# Side-chain swaps in a nanobody against a cotton TF-B3 protein

The starting design is a nanobody that sits across several strands and neighboring loops of a TF-B3 domain-containing protein from Gossypium (cotton).

Target sequence: MVRLLVVEANERELKVTFTEPFLRARELMFRDAGLGPLAFRCAQRENRMTFSGADWLKYQQRYRIRGGDTISIEGIANNQCETFEVIRA

Starting nanobody: EVQLVESGGGLVQPGGSLRLSCAASGSTISSYVNAWYRQAPGKGRELVAGILRGGITFYADSVKGRFTISRDNAKNTLYLQMNSLRPEDTAVYYCAFIEDYRGTILGPKYWGQGTLVTVSS

The two are predicted to dock like this:
């Protein structure tokens, strides 16, 4: 399990920060309980990760993440995970 | 027990500056990720800026270049220097100490009481 702090969230992108690297792929795929299969584009620079793309837009419109929220990710394998969830601040 | 006390809020004109302080007691500031959040009337609480335990800083896009987060470990105090203030920066500002554990950021554990910043002509 990895938890990430949301720095900024809007319709174009989700910016998060972390203390240790957790993903080595340019895409993260998972099945969301409400939205079904999703694929986020990923870009990492130092201790920041940005999630983006059309499925990110769907996710943000559905869940309306804000800076300061936490993302919990479980079951990461290559470019997939089992769970991607928002925890409100 | 850990207590966080913010100070430095007030009324300021657009373009002005304020410096917020968060004095901590009961624990060492450098043992946490330190952050400033704000909450405008009728809105949810949002992150403004933070410092990871290792000292790396991060900022919301809306404040980059205008706000600077810092800490003084000897005084056990977190600061937020706010320059070029705008009416949309009007909010109650909170400091938060956030636990991290084995590479995972667990979210805020301790909050201050908040200090009001009003930016108005």
């Amino acid at each position: 399990m990895v938890r990430l702090l949301v720095v900024e969230a809007n319709e174009r992108e989700l910016k998060v920060t972390f203390t240790e690297p957790f993903l080595r792929a340019r895409e993260l795929m998972f099945r969301d309980a409400g939205l079904g299969p999703l694929a986020f584009r990923c870009a990492q620079r130092e201790n920041r990760m940005t999630f983006s793309g059309a499925d990110w837009l769907k996710y943000q419109q559905r869940y309306r993440i804000r800076g300061g929220d936490t993302i919990s990710i479980e079951g990461i394998a290559n470019n997939q995970c089992e769970t991607f969830e928002v925890i409100r601040a | 027990e850990v207590q966080l006390v913010e100070s430095g809020g007030g009324l300021v004109q657009p373009g002005g500056s304020l410096r917020l302080s968060c004095a901590a007691s009961g624990s060492t500031i450098s043992s946490y990720v330190n952050a400033w959040y704000r909450q405008a009337p009728g809105k949810g609480r949002e992150l403004v800026a933070g410092i990871l335990r290792g000292g790396i800083t991060f900022y919301a896009d809306s404040v980059k270049g205008r706000f600077t987060i810092s800490r003084d470990n000897a005084k056990n105090t977190l600061y937020l220097q706010m320059n070029s203030l705008r009416p949309e920066d009007t909010a109650v500002y909170y400091c938060a100490f956030i636990e991290d554990y084995r590479g995972t950021i667990l979210g805020p554990k301790y909050w201050g009481q908040g200090t009001l910043v009003t930016v108005s002509s």

Residues are numbered sequentially along each chain, not by an antibody scheme. In the binder's CDR3 loop, I105 forms a backbone-to-backbone hydrogen bond with target R3 and rests against target L5, T17, F18 and T19. In CDR2, F58 covers target L5, V7 and T17, while L52 and I56 meet target N47. The framework takes part too: Y37 and L47 hydrogen-bond to the target backbone at G68 and G67, respectively, and D61 forms a salt bridge with target K15.

All structures and binding outcomes here are computed predictions, not measurements. Each variant is built on and compared with the best design so far, the template, and replaces it only by ranking higher.

1. What does G103N do in CDR3? Predicted affinity increases. The glycine backbone hydrogen-bonds to target T19, whereas asparagine lies against target E20, and the binder's R102 takes over the bond to T19. The loop seems to add a contact without giving up an anchor, and N103 enters the template.

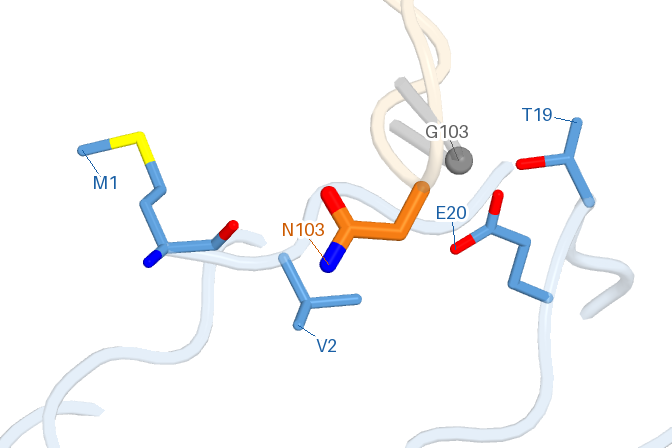
G103N near target M1, V2, T19 and E20, with the old side chain gray, the new one orange and target residues blue. Throughout, dashed lines are the polar contacts of just the one model drawn; the text goes by what most predictions agree on, which may be fewer bonds.

2. How does I56Y+N103V+T104L fare? It ranks higher, and all three swaps carry forward. Tyrosine keeps isoleucine's contact with target N47. V103 still meets target E20, but adds target V2 and a backbone bond with target R3, while L104 extends threonine's reach from target R3 to M1 and V2. A closer fit along the target's first residues may help, though no single swap can be credited.

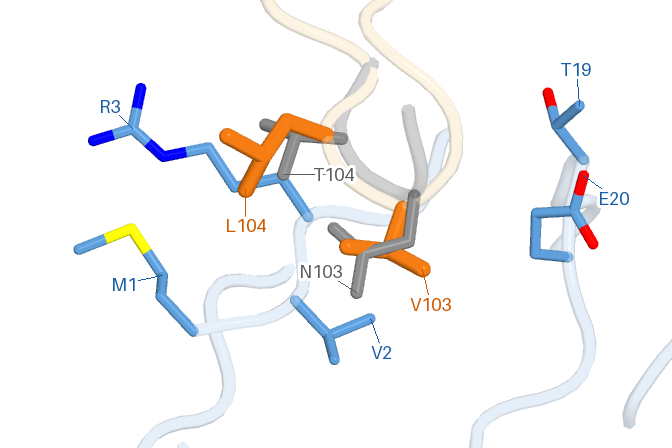
N103V+T104L beside target M1, V2, R3, T19 and E20.

3. What follows from G107S, farther along CDR3? Predicted affinity decreases sharply, and the variant has no reliable modeled pose. G107 makes no lasting contact with the target, so contacts do not explain this. Perhaps the loop needs glycine's small size or backbone freedom.

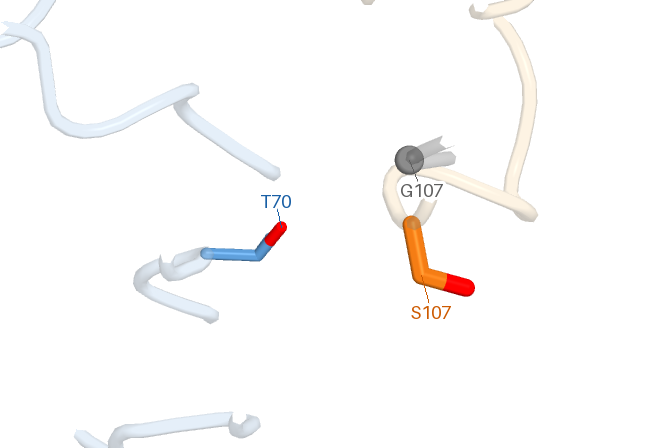
G107S with target T70.

4. And I105P? The predicted effect is strongly negative, with no dependable placement on the target. In the template, I105 touches target L5 and pairs its backbone with target R3. Proline lacks an amide hydrogen and restricts the backbone, so it probably suits this strand-like pairing poorly.

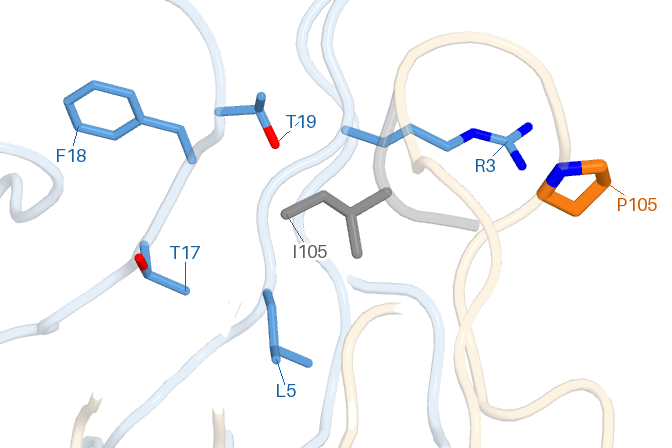
I105P laid onto the template's pose, with target R3, L5, T17, F18 and T19.

5. What happens in CDR2 with Y56D? The variant ranks far lower. Tyrosine lies against target N47, and aspartate hydrogen-bonds to it instead. That bond apparently cannot make up for losing a broad ring and for drawing a charged group partly out of water.

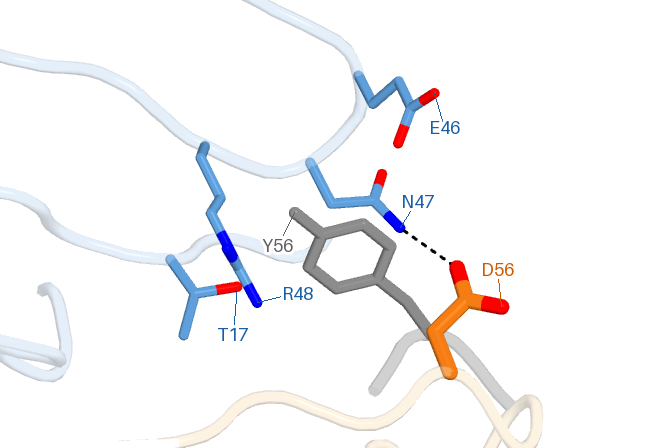
Y56D among target T17, E46, N47 and R48.

6. Where does V103G+L104I lead? The pair is predicted to improve binding and joins the template. Glycine gives up valine's contacts with target V2 and E20 but keeps the backbone bond with target R3. I104 retains only R3 of leucine's three target partners. Elsewhere, some binder contacts with target V7, T19 and G68 lapse, so the contacts do not account for the gain.

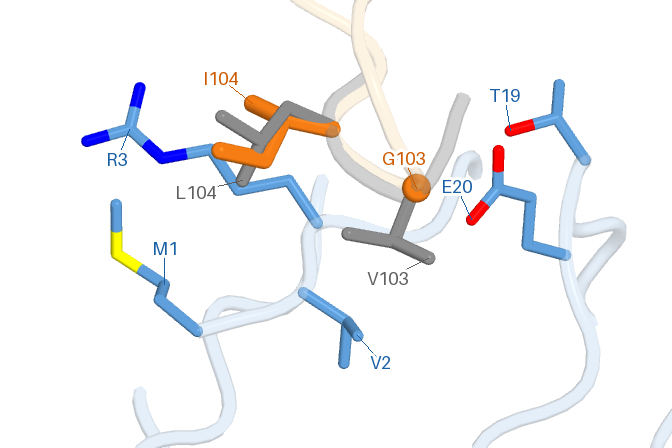
V103G+L104I near target M1, V2, R3, T19 and E20.

7. What if Y56S+F58L replaces two CDR2 rings? Predicted affinity decreases greatly, and the pose becomes uncertain. In the template, Y56 covers target E46 and N47, and F58 covers target L5, V7 and T17. Smaller side chains probably cannot span these surfaces, although the two effects cannot be separated.

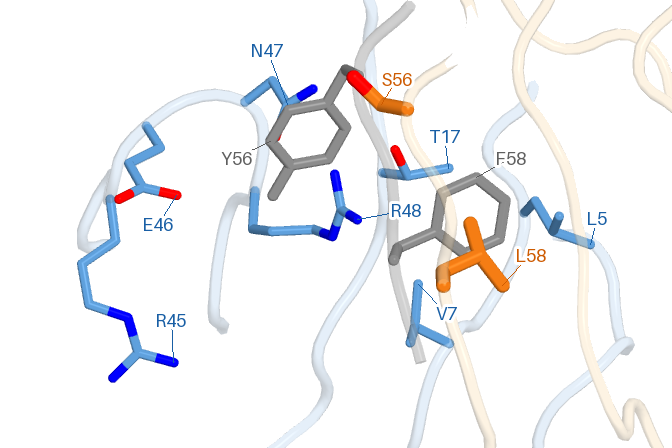
Y56S+F58L with target L5, V7, T17, E46 and N47.

8. How about L52Y+I105E? It is predicted to impair binding severely, and no trustworthy complex emerges. The template's L52 touches target N47, while I105 sits on target L5, T17 and T19. Burying a charge on that uncharged patch is a likely cost, and the bulkier tyrosine may add another.

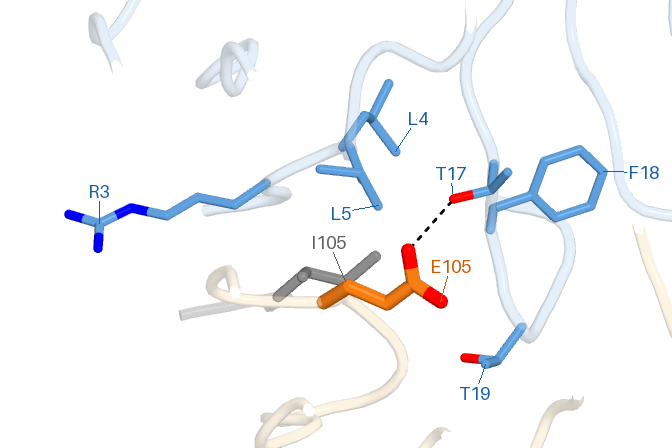
I105E beside target R3, L5, T17, F18 and T19.

9. What comes of Y56A+I104M? The predicted effect is large and negative. Alanine loses target E46 and only grazes N47. Methionine contacts target M1 and V2 instead of R3, and the binder's G103 loses its backbone bond to that arginine. New framework contacts with target V7 and G68 apparently do not compensate.

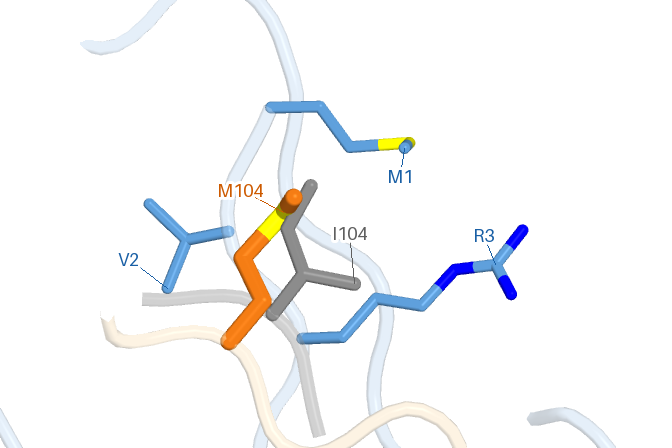
I104M next to target M1, V2 and R3.

10. How does CDR3 respond to Y101R+R102G+I105V? This variant ranks much lower. Binder positions 101 and 102 have little or no target contact before or after. Valine keeps the backbone bond with target R3 and leans on that residue, but lacks isoleucine's contacts with target L5, T17 and T19. Its shorter reach is a plausible cause, though loop shape could also change.

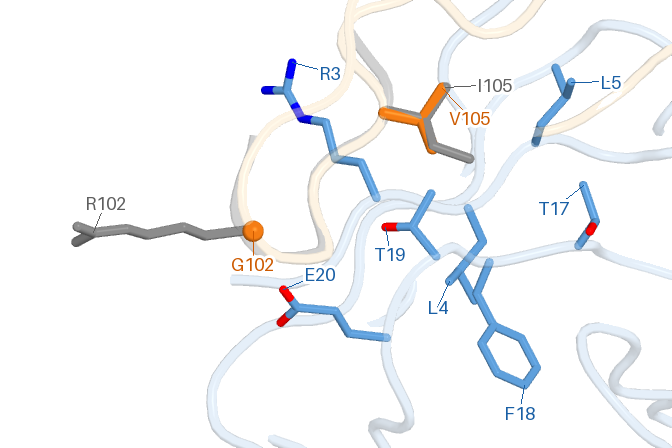
R102G+I105V with target R3, L5, T17, T19 and E20.

11. What is the effect of D100F? Predicted affinity decreases steeply. Aspartate rests against target T19, whereas phenylalanine finds no stable partner. Despite some gains elsewhere, the binder's G103 loses its bond with target R3, and its Y56 loses target E46. The ring may unsettle the way the binder sits.

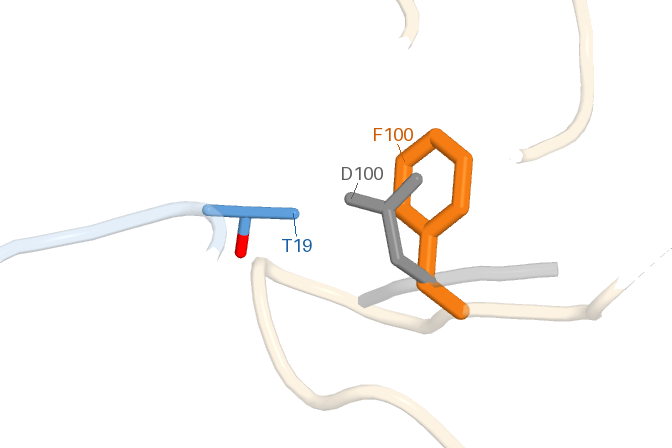
D100F near target T19.

12. Where does Y56D+R102K rank? Far lower than the template. Lysine, like arginine, hardly reaches target E20. Aspartate loses target E46 and only brushes N47, which also slips away from the binder's L52. Since Y56D alone is costly in an earlier template, it is the likelier cause.

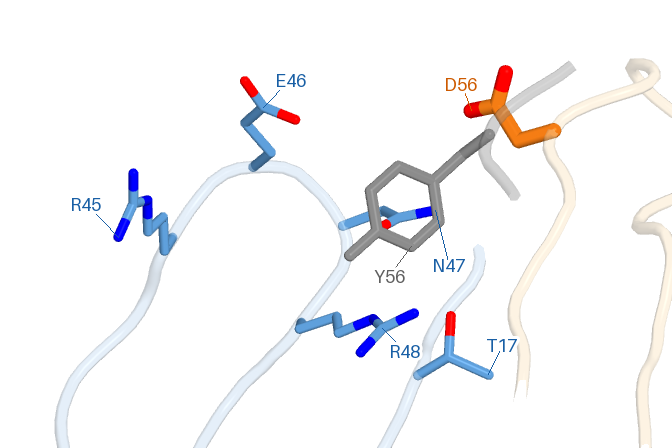
Y56D with target R45, E46, N47 and R48.

13. What do the swaps F58Y+I105V bring? They are predicted to impair binding greatly, leaving no well-defined pose. In the template, both residues lie on target L5 and T17. Adding a hydroxyl to one and trimming a carbon from the other may spoil a close fit, but their shares are unknown.

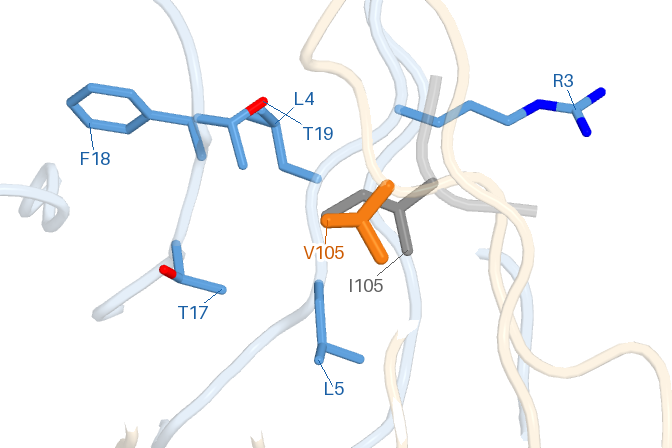
I105V among target R3, L5, T17, F18 and T19.

14. And G54N+R102P? The predicted effect is positive, and both swaps pass into the template. N54 skims target N47, where glycine has no regular contact. P102 lightly touches target T19 and E20, much as arginine does E20. Meanwhile, the backbones of binder Y101 and G103 gain hydrogen bonds to target T19, and binder L47 regains target V7. Proline may hold CDR3 in a useful shape, though N54 could contribute.

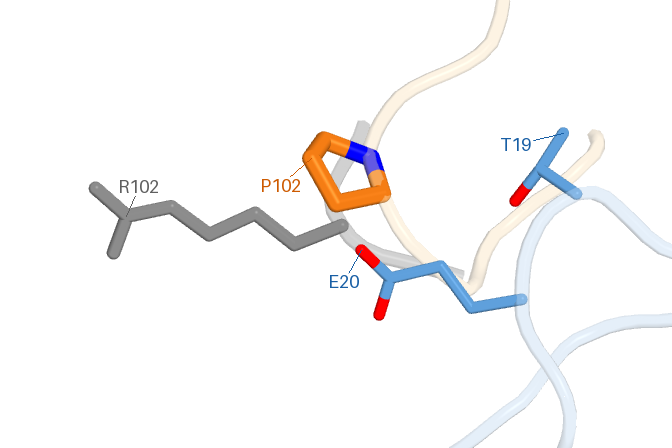
R102P beside target T19 and E20.

15. How does L52S+N54Q+I105M compare? It ranks far lower. Methionine preserves all of isoleucine's contacts, but S52 and Q54 have no steady hold on the target, and the binder's Y56 loses target E46 and N47. This points toward CDR2 coming away, without proving methionine harmless.

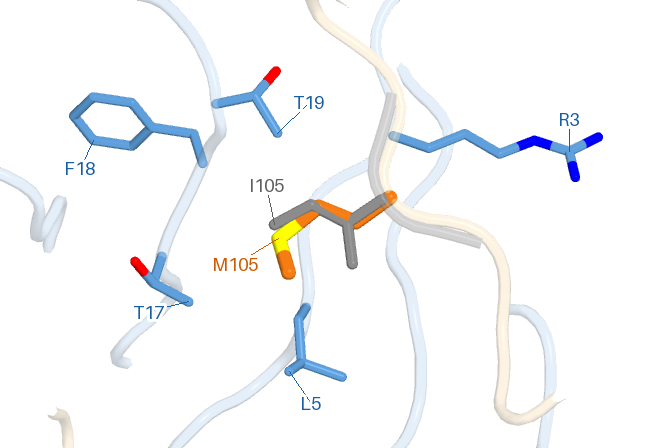
I105M with target R3, L5, T17, F18 and T19.

16. What does I105D do on its own? Predicted affinity decreases drastically, and the binder cannot be placed with confidence. Isoleucine covers target L5, T17, F18 and T19. Aspartate is short and charged, so it would probably fill this site poorly and be costly to bury.

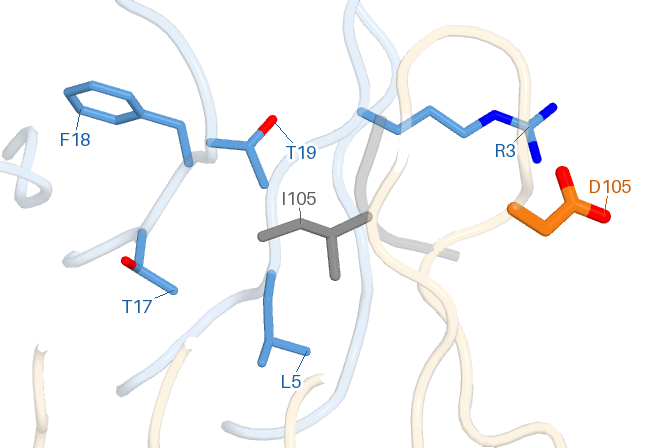
I105D laid onto the template's pose, near target R3, L5, T17, F18 and T19.

17. What about Y56I+I105V? The predicted effect is strongly negative. I56 keeps target N47 but loses E46. V105 keeps the backbone bond with target R3 but loses L5, T17, F18 and T19. Both sites give up coverage, suggesting that the backbone pairing needs side-chain support.

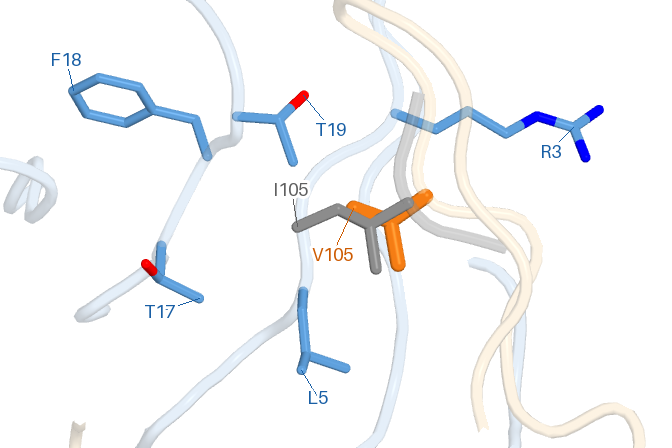
I105V beside target R3, L5, T17, F18 and T19.

18. What results from Y56I+P102G? The pair is predicted to impair binding markedly. Isoleucine loses target E46 and scarcely meets N47. Glycine only grazes target E20, and the binder's Y101 loses its bond to target T19. Either the missing ring or a looser CDR3 could be responsible, or both.

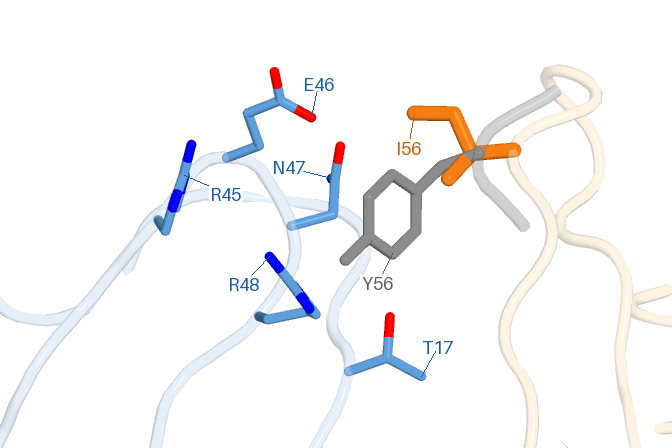
Y56I among target R45, E46, N47 and R48.

19. How do the aromatic swaps L52W+P102Y+I105Y fare? The variant ranks much lower and has no reliable pose. The template's L52 meets target N47, P102 lies near target T19 and E20, and I105 covers the patch around target L5 and T17. Large rings may crowd these sites or reshape CDR3, but none can be singled out.

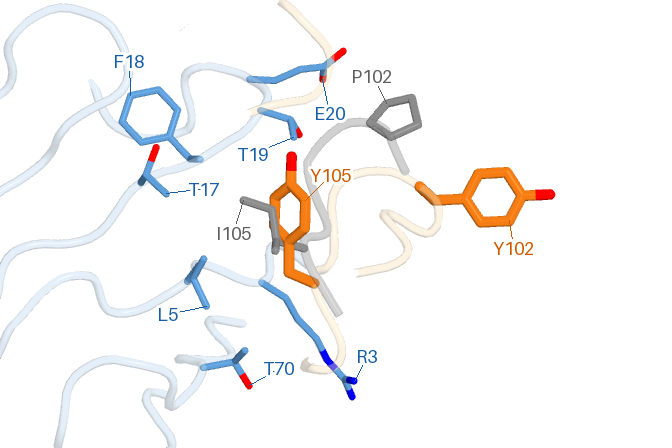
P102Y+I105Y laid onto the template's pose, with target R3, L5, T17, T19, E20 and T70.

The best design overall is variant 14, which ranks far higher than the start and has a confidently predicted interface. It differs from the start by G54N+I56Y+R102P+T104I, with position 103 back at glycine.

Final nanobody: EVQLVESGGGLVQPGGSLRLSCAASGSTISSYVNAWYRQAPGKGRELVAGILRNGYTFYADSVKGRFTISRDNAKNTLYLQMNSLRPEDTAVYYCAFIEDYPGIILGPKYWGQGTLVTVSS

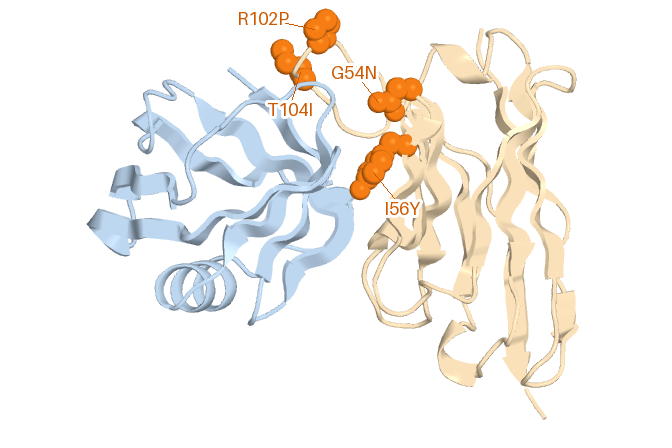
The final complex, with the target pale blue, the binder pale orange and side chains that differ from the start as orange spheres.

So what does this target want from a binder? The predictions favor a CDR3 whose backbone bonds to target R3 through binder positions 103 and 105, and to target T19 through 101 and 103. They favor isoleucine at 105, covering target L5, T17, F18 and T19, along with aspartate at 100 and glycine at 107. Binder P102, G103 and I104 belong to the preferred loop, though each enters the template alongside another swap.

In CDR2, the predictions favor tyrosine at 56 against target E46 and N47. Less directly, they support leucine at 52 beside target N47 and phenylalanine at 58 over target L5, V7 and T17. Framework Y37, L47 and D61 complete the modeled interface, but no variant tests them.

The swaps to avoid, by these predictions, are proline or an acidic residue at binder position 105, aspartate at 56, phenylalanine at 100 and serine at 107. Every combination that shortens the binder's I105 to valine or removes its Y56 ring also ranks far lower, so the predictions favor keeping both side chains intact.